# Nanobody substitutions against a YopX domain protein

The target is a YopX protein domain-containing protein from Paenibacillaceae.

Target sequence: MRKIILKAVDEFDKKLYSVSAIDFKKNKISVQFKGNLENVYEFEDICIIQSTEMIDNNGNEVYESDLLSDGVKTFCINYNKSKGLYCGTEVNSVEEESLEVLLRRRFIVVGNFYTEKAR

Starting nanobody, numbered sequentially rather than by an antibody scheme: EVQLQASGGGLVQAGGSLRLSCAASGRTSSIYAMAWFRQAPGKEREFVTAIKRKSGRTSYTDSVKGRFTISRDNAKNTVYLEMNSLKPEDTAVYYCATSVPRPPFNPSYESDYDYWGQGTQVTVSS

The two are predicted to dock like this:
Amino acid sequence: MRKIILKAVDEFDKKLYSVSAIDFKKNKISVQFKGNLENVYEFEDICIIQSTEMIDNNGNEVYESDLLSDGVKTFCINYNKSKGLYCGTEVNSVEEESLEVLLRRRFIVVGNFYTEKAR
Amino acid sequence: EVQLQASGGGLVQAGGSLRLSCAASGRTSSIYAMAWFRQAPGKEREFVTAIKRKSGRTSYTDSVKGRFTISRDNAKNTVYLEMNSLKPEDTAVYYCATSVPRPPFNPSYESDYDYWGQGTQVTVSS
Repeated sequence: MRKIILKAVDEFDKKLYSVSAIDFKKNKISVQFKGNLENVYEFEDICIIQSTEMIDNNGNEVYESDLLSDGVKTFCINYNKSKGLYCGTEVNSVEEESLEVLLRRRFIVVGNFYTEKAR
Repeated sequence: EVQLQASGGGLVQAGGSLRLSCAASGRTSSIYAMAWFRQAPGKEREFVTAIKRKSGRTSYTDSVKGRFTISRDNAKNTVYLEMNSLKPEDTAVYYCATSVPRPPFNPSYESDYDYWGQGTQVTVSS
């Protein structure tokens, strides 16, 4: 069975949440809030980001829009539809590299696009 | 295409208040978020606050939290910025901006906004 591992982000509060439920009938997304409590969002009020199912050398699961770095370069992870695989686009550049290659070169997760402070 | 008209600027003494308005016209049904940015003399333009048009979710830069309030009137396609307890460092040209839906979107990034007004001057004297 394919794993469905999702996070969600409210881009206005810049926090990442674990998704606990999606209700397609009511168009609601439930996220894990403090302890056993959940917050419920409308579909339009929160962004779903999916796990790539790949792990960096520190054991961090890599998600869409994660920032990966080797201390010199930083790439933002996205799904490249034309190539059919996850890639990183270098920050402030047009350079692209596959996620698999970035992980072989020991890039690790250092943040996420949605939680990055204003530049 | 969306056109933005900002108004409400002026000269005010420190501790005073102003209310800015930004009216949108054109293809306003495509607006996802509206924001205020400001540019002080000799500085880069910086994020002040933003609001999601439909839900009303807001974000504020730290230096204005508790003093500034953004609100919207969707029937008039207008956002407002209530500025209270104004300080001389709030002196700037204030620009309104709008975005269309664009994943990914970060409300504090000026490059994520598609349409910009001409700005309105706010001057806070000591």

Every structure and outcome here is a computer prediction, and none is a laboratory measurement.

## 1. Pro103→Asp

What does Pro103→Asp do in the nanobody's CDR3, when the starting design has no reliable pose from which to read contacts?

The modelled interface improves, and this becomes the working design. Asp103 only grazes the target's Tyr114, so direct contact explains little. Removing proline's rigid ring may let the loop take a more suitable shape.

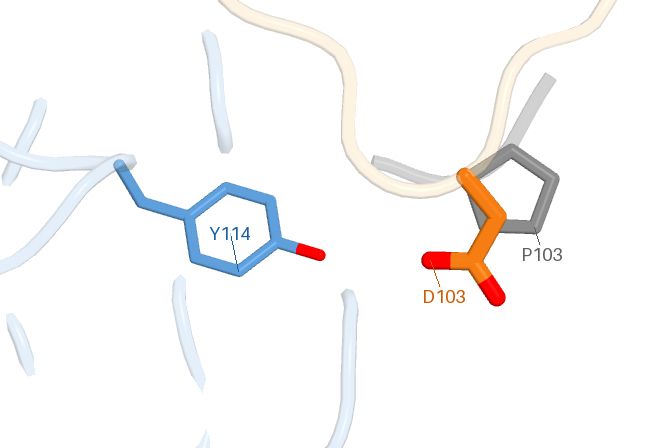
Pro103→Asp near the target's Tyr114, with the old side chain gray, the new one orange and target residues blue. Here and below, any dashes link polar atoms that lie close in one sampled model; the description keeps to bonds found in a majority of the models.

## 2. Tyr109→Phe

CDR3's Tyr109 rests against the target's Phe113, Ala118 and Arg119. What follows from Tyr109→Phe, which removes its hydroxyl?

The design ranks higher, and Phe109 is kept. The ring now lies against the target's Phe113 and Glu116, while the nanobody's Arg57 gains contact with target Tyr41. A wholly nonpolar ring probably settles more easily beside Phe113.

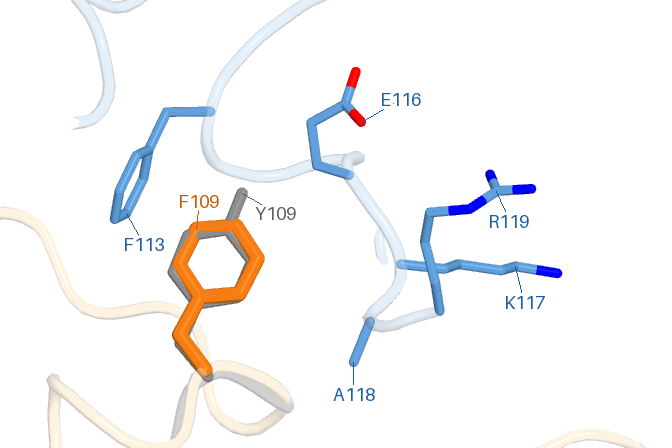
Tyr109→Phe with the target's Phe113 and Glu116 to Arg119.

## 3. Thr58→Gly and Phe105→His

Thr58 in CDR2 brushes the target's Phe12, and Phe105 in CDR3 presses against its Glu11 and Phe12. How do Thr58→Gly and Phe105→His fare together?

The modelled interface deteriorates sharply, and neither is kept. No dependable pose remains. Histidine may be too polar a partner for Phe12, or glycine may loosen CDR2; their effects cannot be separated.

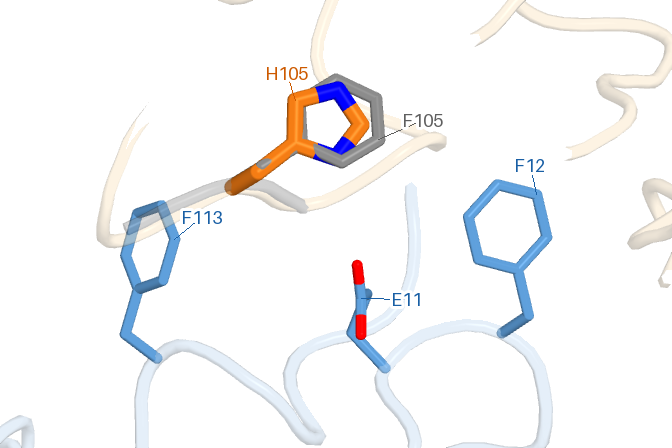
Phe105→His with the target's Glu11, Phe12 and Phe113.

## 4. Arg53→Trp

Arg53 in CDR2 makes no lasting contact with the target. Does Arg53→Trp matter?

Predicted binding is stronger, so Trp53 joins the working design. It has no steady partner either. Elsewhere, the nanobody's Arg57 leaves target Tyr41, and its Ser108 loses both packing and a backbone hydrogen bond with target Ala118. The contacts do not explain the gain.

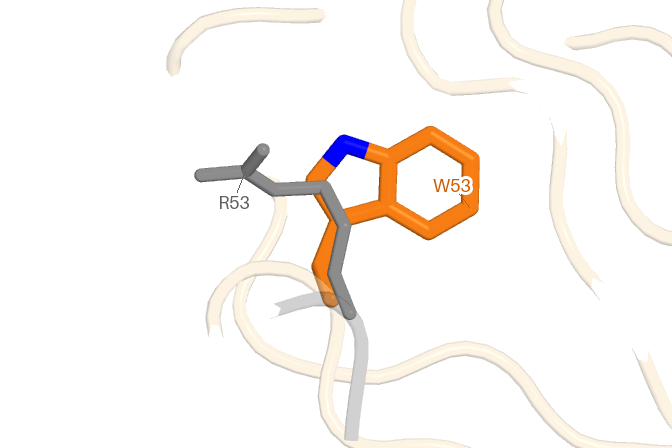
Arg53→Trp, with no target residue near enough to draw.

## 5. Ile51→Val

CDR2's Ile51 lightly touches the target's Phe12. What happens when Ile51→Val trims it by a carbon?

The ranking is essentially unchanged, and the working design keeps Ile51. Valine makes the same glancing contact, suggesting that the extra carbon contributes little.

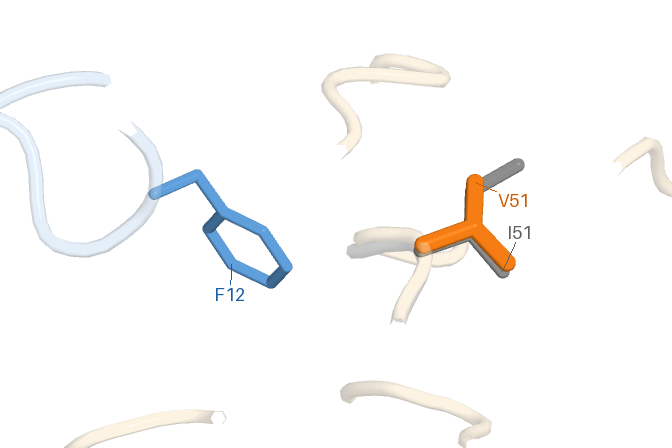
Ile51→Val beside the target's Phe12.

## 6. Pro104→Arg and Ser108→Asp

In CDR3, Pro104 sits against the target's Phe113 and Tyr114, while Ser108 hydrogen-bonds to its Lys14 and leans on Lys117. What comes of Pro104→Arg with Ser108→Asp?

This design ranks better, and both substitutions are carried forward. Arg104 retains the aromatic contacts and adds hydrogen bonds to the target's Ser65 and Ile77 backbone. Asp108 forms a salt bridge with target Lys14, hydrogen-bonds to the Ala118 backbone and nestles against Lys14, Lys117 and Ala118. The nanobody's Tyr32 also gains packing with target Glu11. Arginine's reach and an acid between lysines both plausibly help, but neither is tested alone.

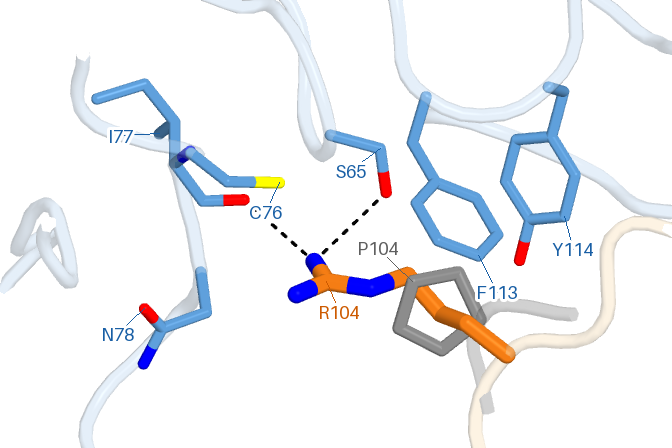
Pro104→Arg with the target's Ser65, Cys76 to Asn78, Phe113 and Tyr114.

## 7. Asn106→Leu

CDR3's Asn106 hydrogen-bonds to the target's Lys14 and to the backbone of Phe113 and Glu116, and also packs against Phe113. How does the similarly sized, nonpolar side chain of Asn106→Leu compare?

It ranks much lower, so Asn106 stays. Leucine contacts the target's Phe113, Tyr114 and Arg119, but the hydrogen bonds vanish. The nanobody's Asp108 also loses its packing on the target lysines and its bond to Ala118. New contacts, including a salt bridge from the nanobody's Asp112 to target Arg119, apparently cannot replace this polar network.

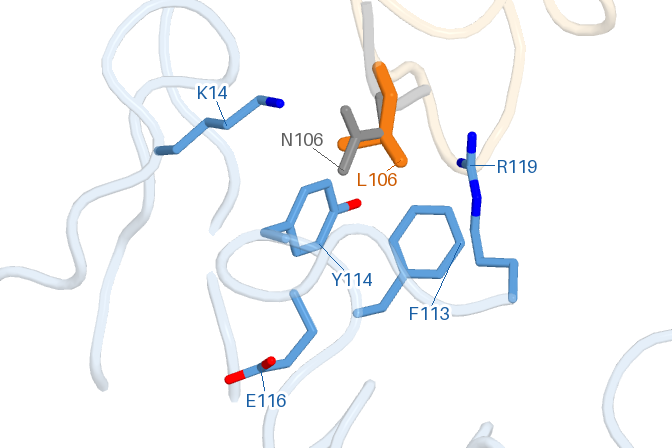
Asn106→Leu with the target's Lys14, Phe113, Tyr114, Glu116 and Arg119.

## 8. Asn106→Asp

Asn106→Asp keeps the shape but puts a negative charge where the amide bonds to the target's Lys14 and backbone. What is the effect?

Predicted binding is far weaker, and the substitution is dropped. Asp106 forms a salt bridge with Lys14 but loses the backbone bonds and Phe113 packing. The nanobody's Asp108 pulls away from target Lys117 and Ala118, although contacts appear elsewhere with target Phe12, Asp45 and Arg119. The site probably needs asparagine's ability to donate hydrogen bonds as well as accept them, which a carboxylate lacks.

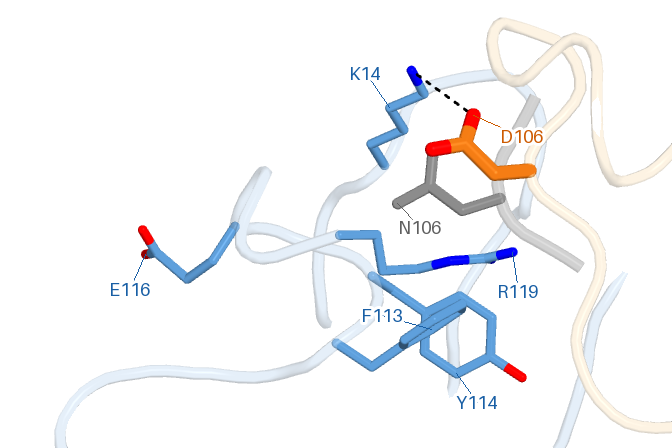
Asn106→Asp with the target's Lys14, Phe113, Tyr114, Glu116 and Arg119.

## 9. Tyr32→Leu and Phe109→Glu

Tyr32 in CDR1 packs against and hydrogen-bonds to the target's Glu11, while CDR3's Phe109 lies on its Phe113 and Glu116. Where do Tyr32→Leu and Phe109→Glu lead?

The pair ranks far worse and is set aside. The prediction no longer settles on a pose. Leucine lacks tyrosine's hydroxyl, and glutamate would bring a negative charge near the target's Glu116, so either could be responsible.

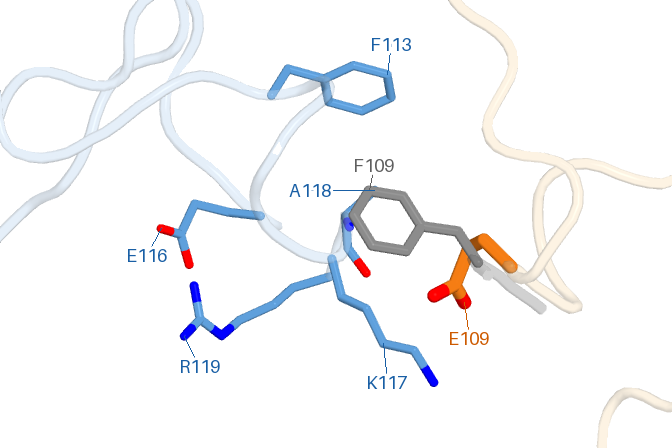
Phe109→Glu with the target's Phe113 and Glu116 to Arg119.

## 10. Arg57→Asn and Asp108→Glu

CDR2's Arg57 forms a salt bridge with the target's Asp10 and rests on Phe12. CDR3's Asp108 engages target Lys14, Lys117 and Ala118. What do Arg57→Asn and Asp108→Glu do?

The modelled interface deteriorates, and the working design stands. Glu108 preserves all of aspartate's contacts, whereas Asn57 keeps Phe12 but loses the bridge to Asp10. That lost charge pair is the likelier cause, though the longer acid may contribute.

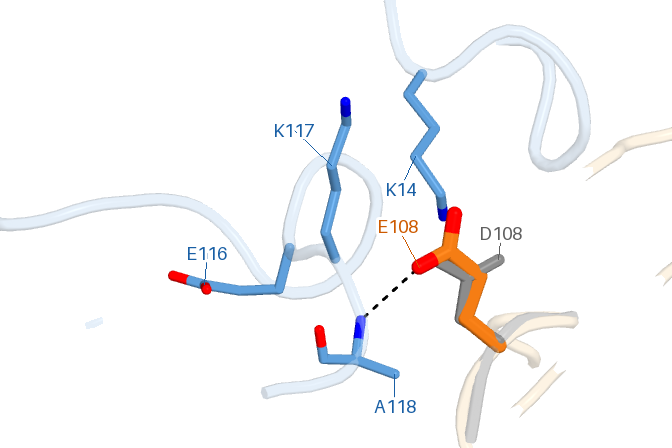
Asp108→Glu with the target's Lys14, Glu116, Lys117 and Ala118.

## 11. Asn106→Tyr

Asn106→Tyr puts a hydroxyl-bearing ring in place of the CDR3 amide that bonds to the target's Lys14, Phe113 and Glu116. How does it rank?

It falls far below the working design and is discarded. No trustworthy pose emerges. Tyrosine can hydrogen-bond, but its hydroxyl probably sits too far out, on too bulky a ring, to reach the same partners.

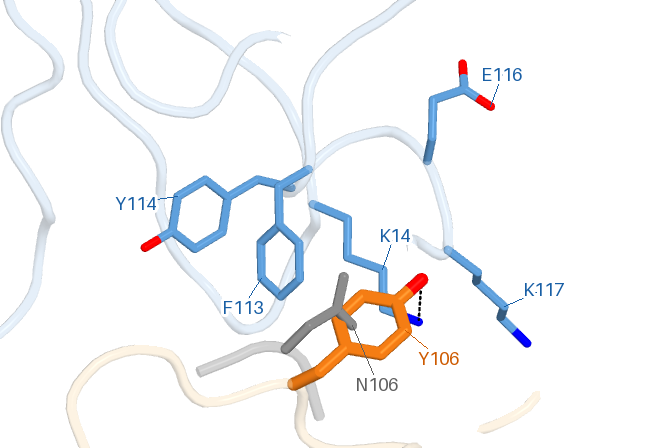
Asn106→Tyr with the target's Lys14, Phe113, Tyr114, Glu116 and Lys117.

## 12. Arg104→Lys

CDR3's Arg104 hydrogen-bonds to the target's Ser65 and Ile77 backbone while lying against Phe113 and Tyr114. What changes with Arg104→Lys?

Predicted binding is about the same, and Arg104 remains. Lysine hydrogen-bonds to the target's Ser65 and Asn78 and packs against Ser65 and Phe113. Either long, positively charged side chain seems able to pass the aromatic surface and find polar partners.

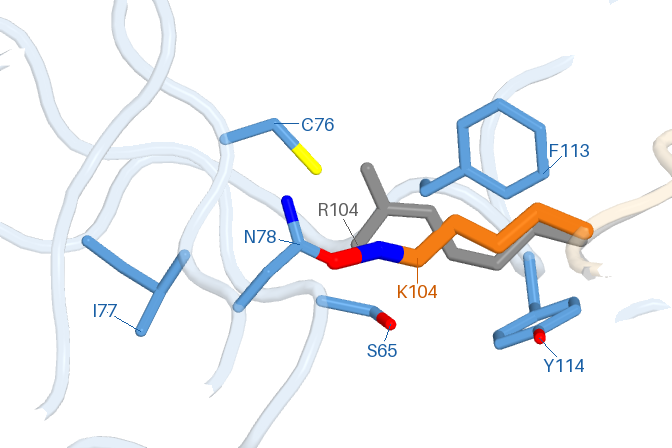
Arg104→Lys with the target's Ser65, Cys76 to Asn78, Phe113 and Tyr114.

## 13. Pro107→Leu and Asp112→Ile

Within CDR3, Pro107 sits against the target's Glu11 and Phe12, and Asp112 just reaches its Phe113. What results from Pro107→Leu with Asp112→Ile?

The design ranks much worse, and both are rejected. Its placement on the target becomes uncertain. Proline may both brace the loop and fit snugly against Phe12, but an effect of Ile112 cannot be excluded.

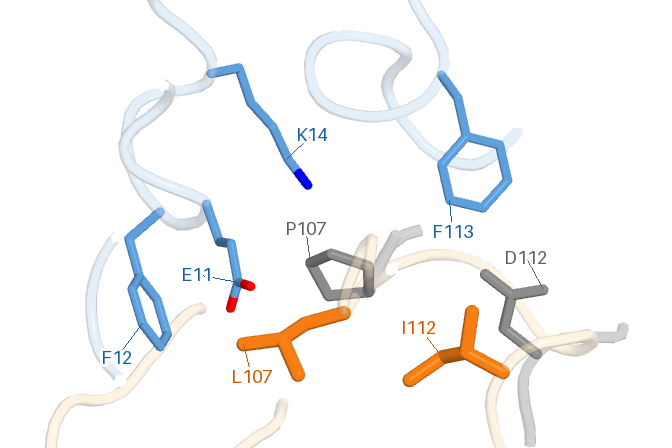
Pro107→Leu and Asp112→Ile with the target's Glu11, Phe12, Lys14 and Phe113.

## 14. Ser55→Lys and Phe109→Gln

CDR2's Ser55 skims the target's Asp45, and CDR3's Phe109 packs against its Phe113 and Glu116. How does Ser55→Lys combine with Phe109→Gln?

Predicted binding weakens greatly, so neither is adopted. Lys55 forms salt bridges with the target's Glu42 and Glu44 and rests against Glu44 and Asp45. Gln109, however, only brushes target Glu116, Lys117 and Ala118, and the nanobody's Asp108 loses its bond to the Ala118 backbone. The missing ring contact may outweigh the new charge pairs.

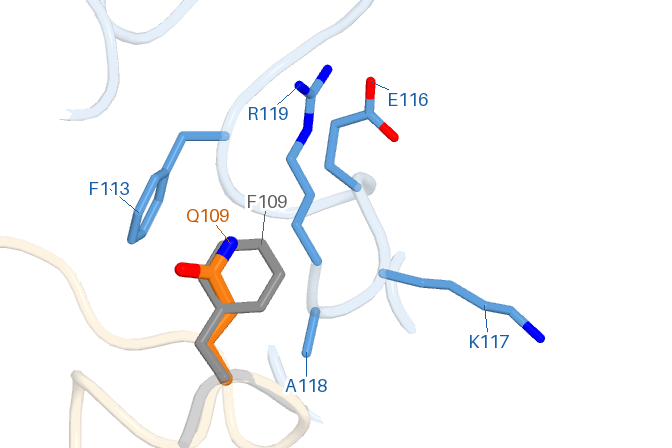
Phe109→Gln with the target's Phe113 and Glu116 to Arg119.

## 15. Ala50→Phe

Ala50 in CDR2 makes only faint contact with the target's Phe12. What does the added ring of Ala50→Phe do?

The modelled interface deteriorates severely, and Ala50 is retained. The complex has no reliable pose. There is probably too little room here, so the ring may crowd Phe12 or the nanobody's own CDR3.

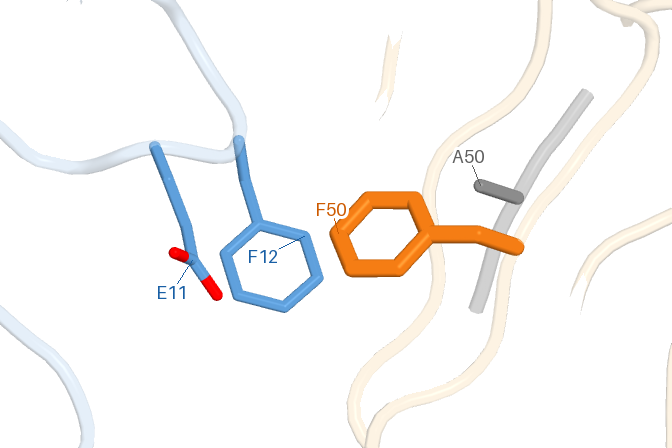
Ala50→Phe with the target's Glu11 and Phe12.

## 16. Phe109→Gln

What does Phe109→Gln do alone, replacing the CDR3 ring that lies against the target's Phe113 and Glu116?

The design ranks far lower and is not kept. Gln109 loses Phe113 and scarcely reaches Glu116, probably because a flexible polar chain cannot replace a flat nonpolar face. This substitution is enough to account for the drop in design 14, leaving the value of Lys55 unknown.

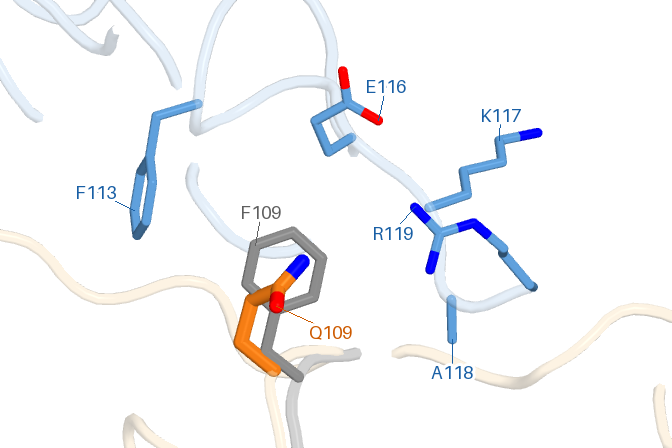
Phe109→Gln with the target's Phe113 and Glu116 to Arg119.

## 17. Asn106→Trp

CDR3's Asn106 links the target's Lys14 with its Phe113 and Glu116 backbone. What happens with the indole ring of Asn106→Trp?

Predicted binding is much weaker, and asparagine stays. Trp106 lies against target Lys14, Lys117 and Arg119 without the original hydrogen bonds. The nanobody's Asp108 loses its lysine packing and its bond to target Ala118. Its Ser55 and Asp103 backbone gain hydrogen bonds to target Asp45 and Tyr114, respectively, but these seem poor compensation for the disrupted network.

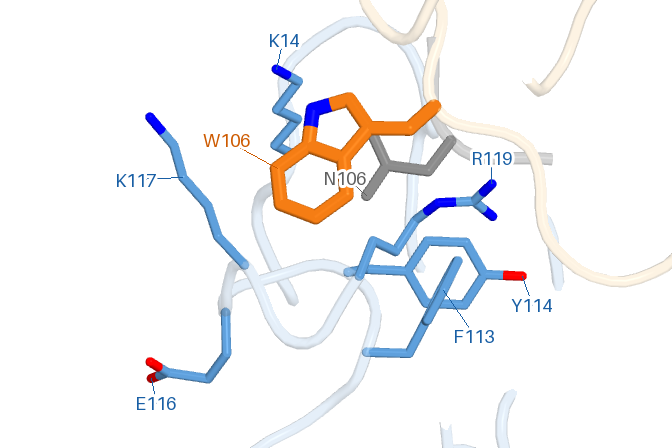
Asn106→Trp with the target's Lys14, Phe113, Tyr114, Glu116, Lys117 and Arg119.

## 18. Phe109→Leu

Phe109→Leu puts a branched hydrophobic side chain where the CDR3 ring meets the target's Phe113 and Glu116. How does it compare?

It ranks worse, though less drastically than glutamine, and Phe109 remains. Leucine keeps contact with Phe113 but loses Glu116. Nonpolar character appears to supply part of what is needed, and the ring's breadth the rest.

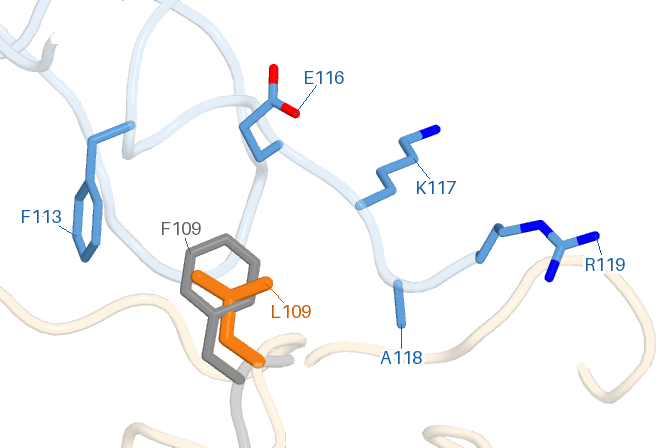
Phe109→Leu with the target's Phe113 and Glu116 to Arg119.

## What this target wants from a binder

The best design is design 6, carrying Arg53→Trp, Pro103→Asp, Pro104→Arg, Ser108→Asp and Tyr109→Phe. It ranks far higher than the start, and its interface is predicted with confidence.

Final nanobody: EVQLQASGGGLVQAGGSLRLSCAASGRTSSIYAMAWFRQAPGKEREFVTAIKWKSGRTSYTDSVKGRFTISRDNAKNTVYLEMNSLKPEDTAVYYCATSVPRDRFNPDFESDYDYWGQGTQVTVSS

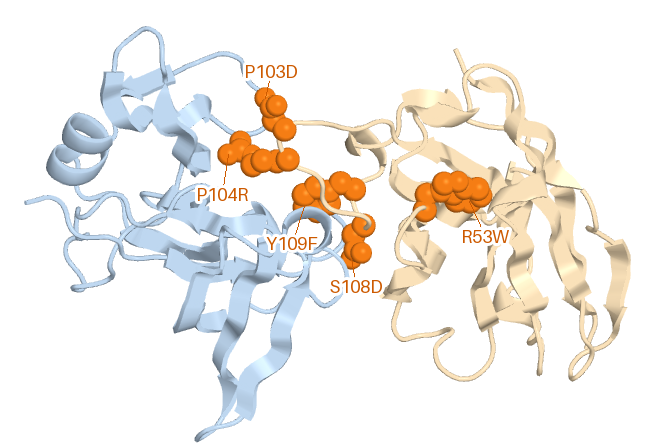
The final complex, with the target pale blue, the nanobody pale orange and side chains that differ from the start as orange spheres.

The predictions favor an interface carried by CDR3 positions 104 to 109. Asn106 supplies a small, neutral amide that bonds to the target's Lys14 and backbone, and every replacement tried ranks far lower. Position 109 prefers phenylalanine against target Phe113 and Glu116, over tyrosine, leucine and especially glutamine. Position 104 accepts arginine or lysine reaching target Ser65, and an acid at 108 pairs with target Lys14. Phe105 and Pro107 cover the target's Glu11 and Phe12, although neither is tested alone.

Around this core, the modelled complex matches charges. The nanobody's Arg57, Lys52, Lys54 and framework Asp62 pair with target Asp10, Glu11, Glu44 and Lys117, respectively. Its Tyr32 hydrogen-bonds to target Glu11, and Lys52, Arg57 and Ser59 surround target Phe12. Asp103 and Trp53 are also favored, for reasons their contacts do not reveal.

The predictions argue against a bulky ring at 50, a polar side chain at 109, and trading the hydrogen bonds of Asn106 for extra packing or a salt bridge.